# Substitutions in an antibody Fv designed against CsoR

The starting design was an antibody Fv modelled across the helices of CsoR, a bacterial copper-sensing transcriptional repressor.

Target sequence: MHDDKQIKILLKTARGQIDGMLKMIDENRDCIDVSTQLMATQSILKKINLLILSNHLNHCIRETFENENDFQKQNKIDEIIGILNKLLK

Starting design: VH: QVQLQQSGTELKKPGASVKISCKATGYIFTLALMEWIKQRPGHGLEWIGEIFPYNGDTNYNENFKGKATFTANTSSNTVYMQLSSLTSEDSAVYYCARNDTAEAFDYWGQGTLVTVSA VL: DIVMTQSQKFMSTSVGDRVSVTCKASQNILIFLAWYQEKPGQSPKTLIYSIDDRASGVPDRFTGSASGTDFTLTITNVQSEDLAEYFCQQLFYLPLTFGGGTKLEIK

Backbone model:
Amino acid sequence: MHDDKQIKILLKTARGQIDGMLKMIDENRDCIDVSTQLMATQSILKKINLLILSNHLNHCIRETFENENDFQKQNKIDEIIGILNKLLK
Amino acid sequence: QVQLQQSGTELKKPGASVKISCKATGYIFTLALMEWIKQRPGHGLEWIGEIFPYNGDTNYNENFKGKATFTANTSSNTVYMQLSSLTSEDSAVYYCARNDTAEAFDYWGQGTLVTVSA
Amino acid sequence: DIVMTQSQKFMSTSVGDRVSVTCKASQNILIFLAWYQEKPGQSPKTLIYSIDDRASGVPDRFTGSASGTDFTLTITNVQSEDLAEYFCQQLFYLPLTFGGGTKLEIK
Repeated sequence: MHDDKQIKILLKTARGQIDGMLKMIDENRDCIDVSTQLMATQSILKKINLLILSNHLNHCIRETFENENDFQKQNKIDEIIGILNKLLK
Repeated sequence: QVQLQQSGTELKKPGASVKISCKATGYIFTLALMEWIKQRPGHGLEWIGEIFPYNGDTNYNENFKGKATFTANTSSNTVYMQLSSLTSEDSAVYYCARNDTAEAFDYWGQGTLVTVSA
Repeated sequence: DIVMTQSQKFMSTSVGDRVSVTCKASQNILIFLAWYQEKPGQSPKTLIYSIDDRASGVPDRFTGSASGTDFTLTITNVQSEDLAEYFCQQLFYLPLTFGGGTKLEIK
């Protein structure tokens, strides 16, 4: 599935960044440089989590709201995801 | 200081290929995605795709599959984009850009003008 | 594919004014919206990421906001150096997509 491919690419990106931070520590890089890279990795992990949650919520909402049209279902999903994004920010 | 230095202007005939380079300095080359963007006058910006130099993984916009190919050389901190079977529609400025957070392209190369004419 | 629409292709303003550049996403992109500035003869520069976070070195007169899938870049106290084209971009789903751009002219 398209979402699985994107999630896997981002997971591998985060893994490579972690490997890179280990190398930075071994090379005695400035702690601010390591911290800056760690924040970049946290951002990628946050996006992965939001993609997973968005896909899961889309499936759950579509199965639950059989009596509503697709537009109404998608609006409710978008609202919930919007709230979760604000909480995760 | 992050810098992305692209190769120079290319003038090509239809049916030829071109390979554009993007050399990265000022950060650990393998820790960020490298993005490629096409800009035609009057057509705005179009995302071509990305490569992760750490492992060579690529992701292409479907519109550019078969047209663009990305490679990376970690020894020279350089990413390459090859455009094949050039047509006049490929005449554009092409940018590389860094993406380490998945939130934005934070540093852009200076652009490479490709002109395809008979 | 997610379509990013900047309905205003051109805008004109004066030094000291407030201007708002708008962008609409065709579906929800959560916080994954960035703004870029492309000055004449220069490559794009990141202004805003994640809707409202300013990139390093960007003055606080640049602010971002959102309402649902409607996104706004607001420039207060406009300066002559703000002459540029402004692009929005979504970075949530592939393919990554840009708005068509808004050229800002300073009188």

Binder residues are marked HC (heavy chain) or LC (light chain), unmarked residues belong to CsoR, and numbering is sequential along each chain. All structures and effects on binding were computational predictions, and none was measured.

CDR-H1 lay against Gln17, Gly20, Met24 and Gln37, while CDR-H2 followed the helix from Ile9 to Asp19, with a salt bridge between HC Asp57 and Lys12. CDR-H3 reached Gln17, Ala40 and Ser43. The light chain covered Leu50 and Leu51 with hydrophobic side chains and hydrogen-bonded to Gln6, Lys47 and Ser54. Each trial was compared with the current lead, initially this design.

## Trial 1

HC Asn55Lys in CDR-H2 and HC Thr101Leu in CDR-H3 were together predicted to be harmful. The lysine gave up a marginal contact with Lys12. The leucine preserved threonine's contacts with Ala40 and Ser43, but neighbouring HC Asp100 lost its backbone hydrogen bond to Gln17, suggesting that the loop had been disturbed.

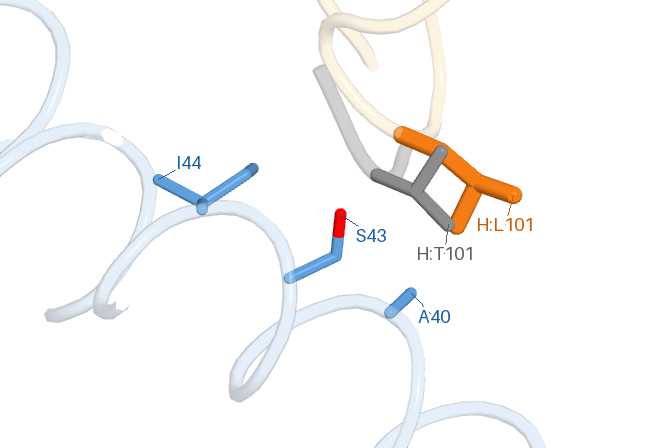
HC Thr101Leu beside Ala40, Ser43 and Ile44, with the old side chain gray, the new one orange and target residues blue. In every panel, a dashed line is a polar contact in that particular model; a bond that most other predictions lack is treated as absent in the text.

## Trial 2

HC Ile28Pro in CDR-H1, paired with HC Asp57Gly in CDR-H2, was predicted to be harmless, leaving the current lead in place. Proline still rested against Met24. Glycine removed the salt bridge to Lys12, which therefore appeared dispensable in this setting.

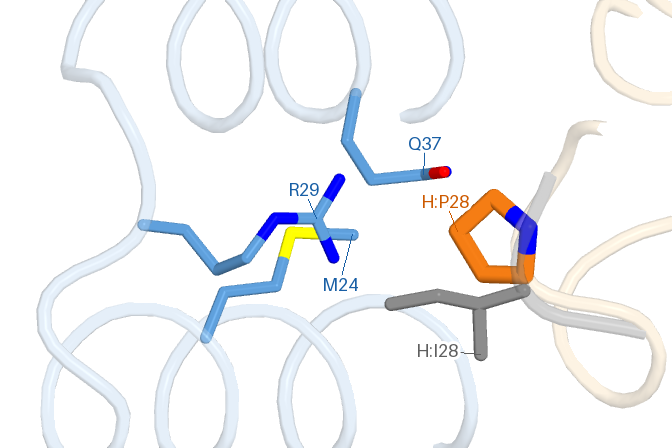
HC Ile28Pro with target residues Met24, Arg29 and Gln37.

## Trial 3

Combining HC Phe52Asp in CDR-H2 with LC Asp53Tyr in CDR-L2 made no appreciable predicted difference, and neither was kept. Aspartate exchanged the ring's packing on Lys12, Thr13 and Gly16 for a hydrogen bond to Thr13, which may have compensated. LC position 53 made no lasting contact in either form.

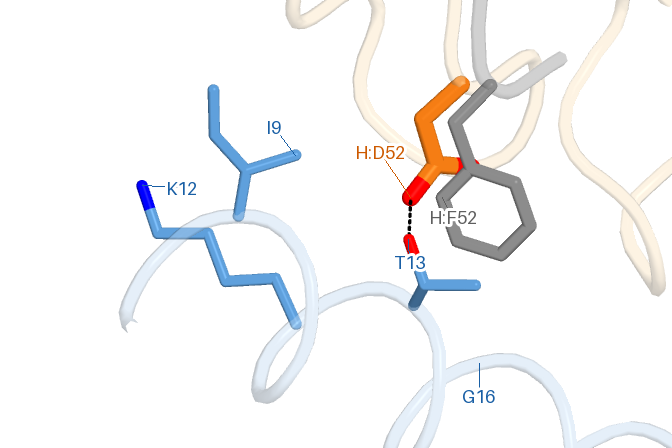
HC Phe52Asp facing Ile9, Lys12, Thr13 and Gly16.

## Trial 4

HC Leu31Phe in CDR-H1 and HC Glu103Leu in CDR-H3 were predicted to be neutral and were set aside. The larger phenylalanine retained the existing contacts and also reached Met24. HC Leu103 still lay against Ser43, but its nonpolar side chain could not supply glutamate's hydrogen bond.

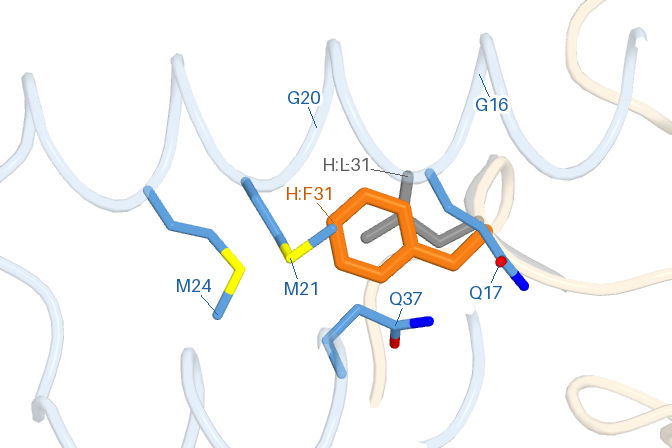
HC Leu31Phe among Gln17, Gly20, Met24 and Gln37.

## Trial 5

Neither a gain nor a loss was predicted for HC Asp100Leu in CDR-H3 with LC Phe92Leu in CDR-L3, so the current lead stood. HC Leu100 kept the backbone bond to Gln17 and added packing against Ala40, whereas LC Leu92 held Leu51 but no longer reached Leu50. The two changes in hydrophobic contact may have cancelled.

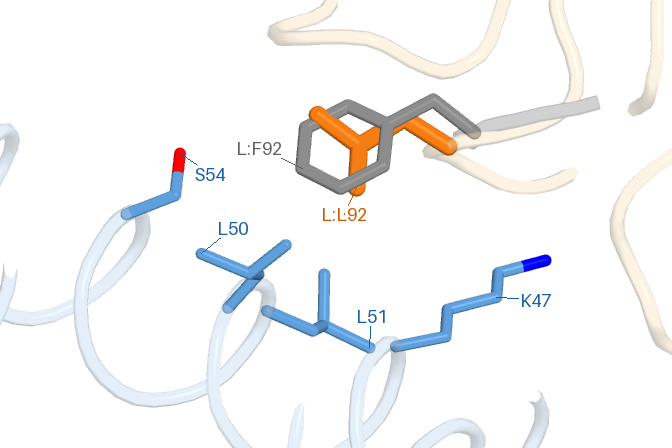
LC Phe92Leu near Lys47, Leu50, Leu51 and Ser54.

## Trial 6

HC Leu31Val and HC Glu103Arg were predicted to be harmless but were not adopted. The shorter valine maintained contact with Gln17 and Gln37 while losing Gly20. Arginine preserved the hydrogen bond to Ser43, and its positive charge was apparently tolerated close to Lys46.

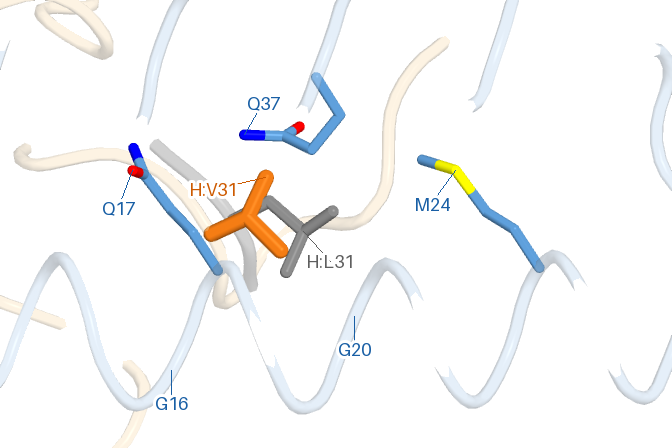
HC Leu31Val with Gln17, Gly20, Met24 and Gln37.

## Trial 7

HC Phe52Tyr in CDR-H2 and LC Phe32Tyr in CDR-L1 produced a predicted gain, and both entered the current lead. Each added a hydroxyl to an aromatic ring. LC Tyr32 stayed against Lys47 and Leu50 and formed a hydrogen bond to the Lys47 backbone. HC Tyr52 kept Lys12 and Thr13 while exchanging Gly16 for Ile9.

HC Leu33 also met Ile9, and the HC Thr58 backbone bonded to Lys5, although hydrogen bonds to Asp19 and Ser43 were lost. Better coverage of Ile9 and the extra bond at Lys47 were both plausible contributors, but their effects could not be separated.

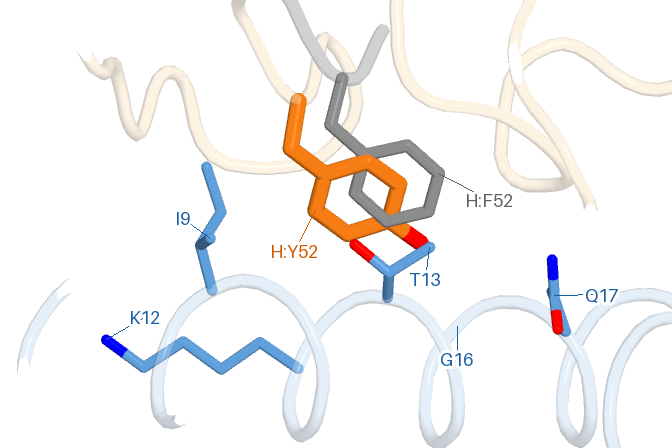
HC Phe52Tyr alongside Ile9, Lys12, Thr13, Gly16 and Gln17.

## Trial 8

The reversion HC Tyr52Phe, made with HC Asp57Arg, gave a predicted loss. Arginine lay against Lys12, replacing a salt bridge with a pairing of like charges. Both substituted residues and HC Leu33 lost Ile9, and the backbone bond to Lys5 disappeared, suggesting a poorer fit along this end of the helix.

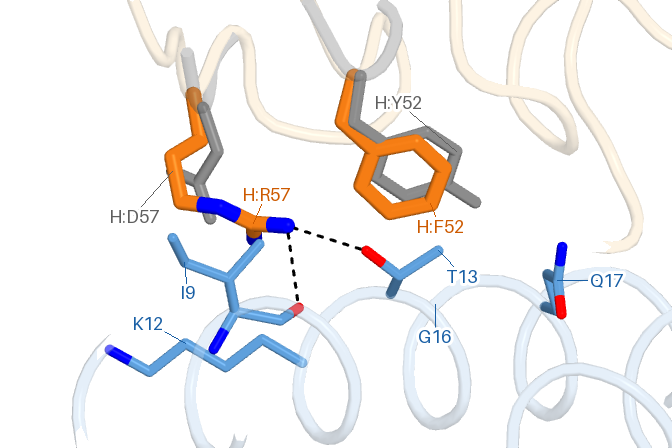
HC Tyr52Phe and HC Asp57Arg near Ile9, Lys12, Thr13 and Gly16, with the old binder superimposed on the new pose.

## Trial 9

HC Thr30Val in CDR-H1 and HC Asp57Gln in CDR-H2 were predicted to be harmful. Valine lost threonine's glancing contacts with Gly16, Gln17 and Gly20, and the uncharged glutamine kept Ile9 but not the salt bridge. HC Leu33 and HC Tyr52 also withdrew from Ile9. Because glycine had earlier been tolerated at HC position 57, this reduced packing may have mattered more than the salt bridge itself.

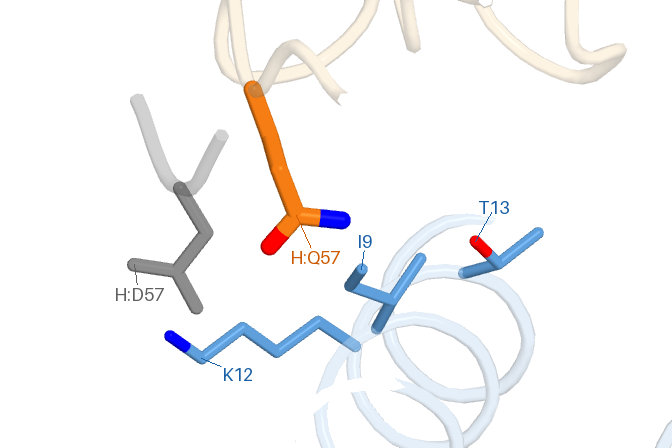
HC Asp57Gln beside Ile9, Lys12 and Thr13.

## Trial 10

A predicted loss followed from HC Thr101Leu in CDR-H3 with LC Leu94Gly in CDR-L3. The new leucine added packing and a backbone bond at Ser43, while glycine replaced packing on Gln6 with a backbone bond. However, the backbone bonds from HC Asp100 to Gln17 and from LC Phe92 to Lys47 broke. The first had also broken in trial 1, hinting that leucine fitted this part of CDR-H3 poorly.

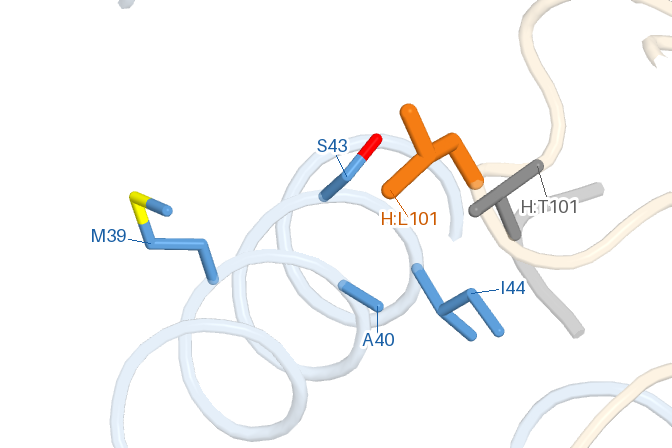
HC Thr101Leu with Met39, Ala40, Ser43 and Ile44.

## Trial 11

HC Asn55Ser in CDR-H2 and HC Asp100Leu in CDR-H3 were predicted to be helpful, and both were carried forward. Serine, like asparagine, only grazed Lys12, although HC Asp57 now packed against that lysine. Leucine again reached Ala40 while preserving the backbone bond to Gln17. A nonpolar side chain probably suited alanine's methyl group better than a carboxylate did, but the neutral result of trial 5 cautioned against crediting leucine alone.

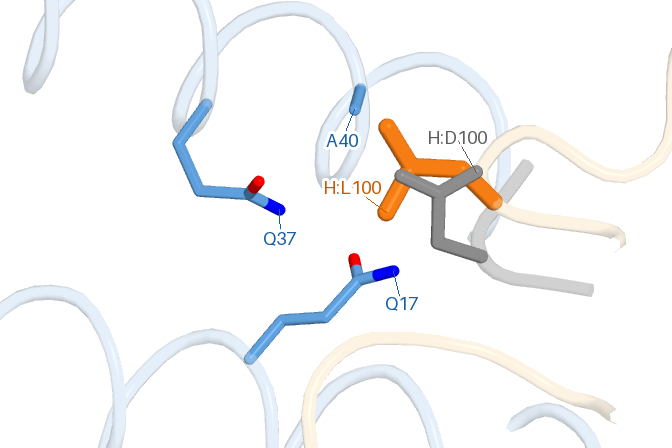
HC Asp100Leu near Gln17, Gln37 and Ala40.

## Trial 12

HC Ala102Gly in CDR-H3 and LC Leu30Ile in CDR-L1 left predicted binding about the same and were not retained. Glycine replaced faint contacts with Leu10, Ile44 and Lys47 by a backbone bond to Lys47. Isoleucine, which branches closer to the backbone than leucine, only brushed Leu50.

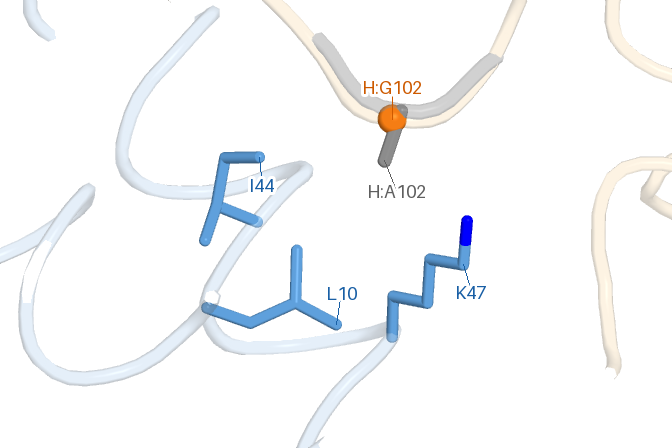
HC Ala102Gly among Leu10, Ile44 and Lys47.

## Trial 13

LC Leu30Ile, now with LC Asp53Asn in CDR-L2, was predicted to be harmless, and the current lead was unchanged. Contact with Leu50 loosened again, and LC position 53 remained outside the interface. Close packing from LC position 30 thus seemed unnecessary, perhaps because aromatic residues also covered Leu50.

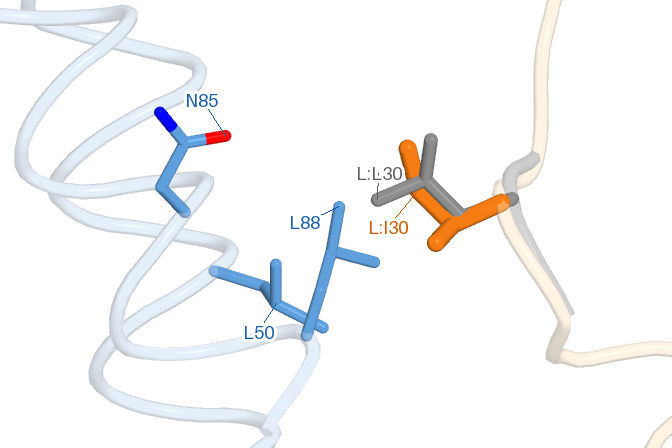
LC Leu30Ile with Leu50, Asn85 and Leu88.

## Trial 14

The prediction for HC Tyr54Arg in CDR-H2 with HC Leu100Gln in CDR-H3 was neutral, and neither was kept. Arginine stayed against Gly16 and turned the hydrogen bond with Asp19 into a salt bridge. Glutamine retained the Gln17 and Ala40 contacts and added a hydrogen bond to Gln37. The contacts did not explain why these additions brought no advantage.

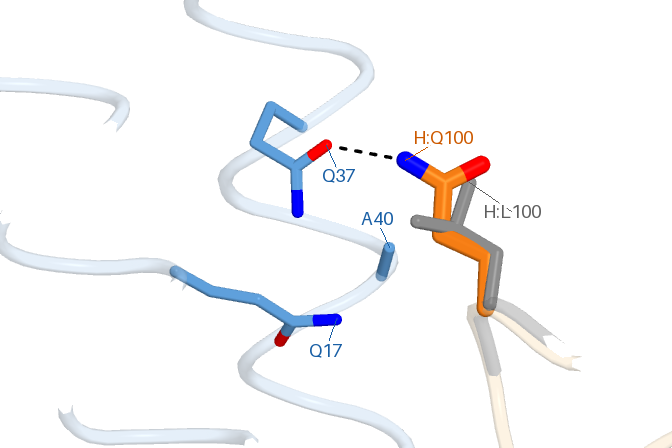
HC Leu100Gln facing Gln17, Gln37 and Ala40.

## Trial 15

HC Thr101Pro in CDR-H3 and LC Tyr93Phe in CDR-L3 resulted in a predicted loss. Phenylalanine kept Leu51 but lacked the hydroxyl that had bonded to Ser54. Proline left Ala40 and only skimmed Ile44, while HC Leu100 lost both Gln17 and Ala40. Proline's constrained backbone may have reshaped the loop, though the missing hydroxyl could also have contributed.

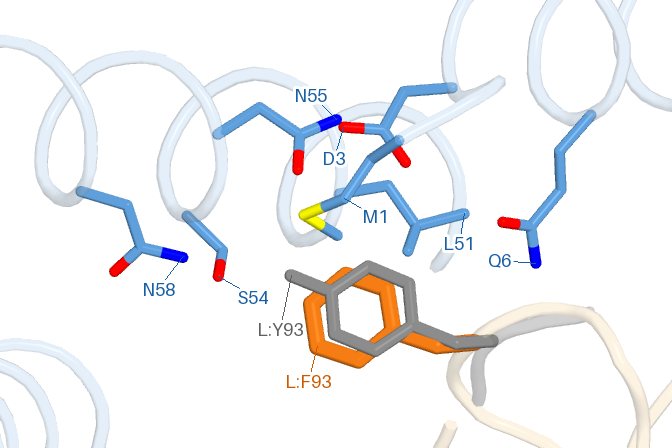
LC Tyr93Phe near Gln6, Leu51, Ser54 and Asn55.

## The final design and the preferences of CsoR

The best design came from trial 11 and carried HC Phe52Tyr, HC Asn55Ser, HC Asp100Leu and LC Phe32Tyr. It represented a predicted gain over the start, with an interface modelled at moderate confidence.

Final design: VH: QVQLQQSGTELKKPGASVKISCKATGYIFTLALMEWIKQRPGHGLEWIGEIYPYSGDTNYNENFKGKATFTANTSSNTVYMQLSSLTSEDSAVYYCARNLTAEAFDYWGQGTLVTVSA VL: DIVMTQSQKFMSTSVGDRVSVTCKASQNILIYLAWYQEKPGQSPKTLIYSIDDRASGVPDRFTGSASGTDFTLTITNVQSEDLAEYFCQQLFYLPLTFGGGTKLEIK

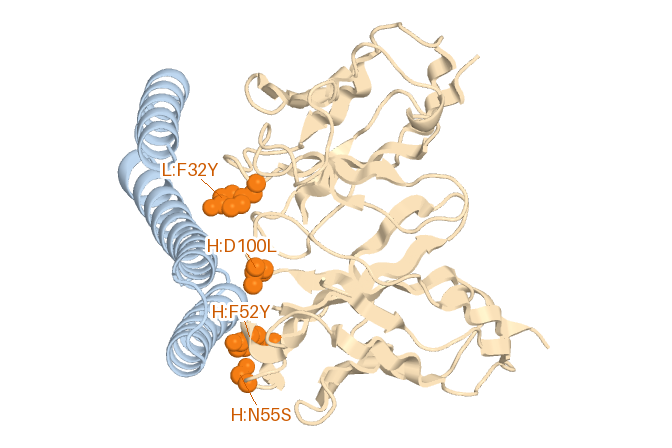
The final complex, with CsoR pale blue, the binder pale orange and side chains differing from the start shown as orange spheres.

Because substitutions were always paired, preferences at single positions remained inferences. Around Ile9, Lys12 and Thr13, the predictions favoured HC Tyr52 supported by HC Leu33 and an acidic HC Asp57, with a small serine at HC position 55. Near Ala40, they favoured an uncharged side chain long enough to pack at HC position 100, either leucine or glutamine, followed by HC Thr101. From Lys47 to Ser54, they favoured the aromatic cover of LC Tyr32, LC Phe92 and LC Tyr93. HC positions 28, 31, 54, 102 and 103 and LC positions 30 and 53 tolerated the alternatives tried.

The predictions disfavoured pairs that put arginine or glutamine at HC position 57 and reduced packing on Ile9. They also disfavoured every pair with leucine or proline at HC position 101, each of which cost CDR-H3 its backbone hydrogen bond to Gln17.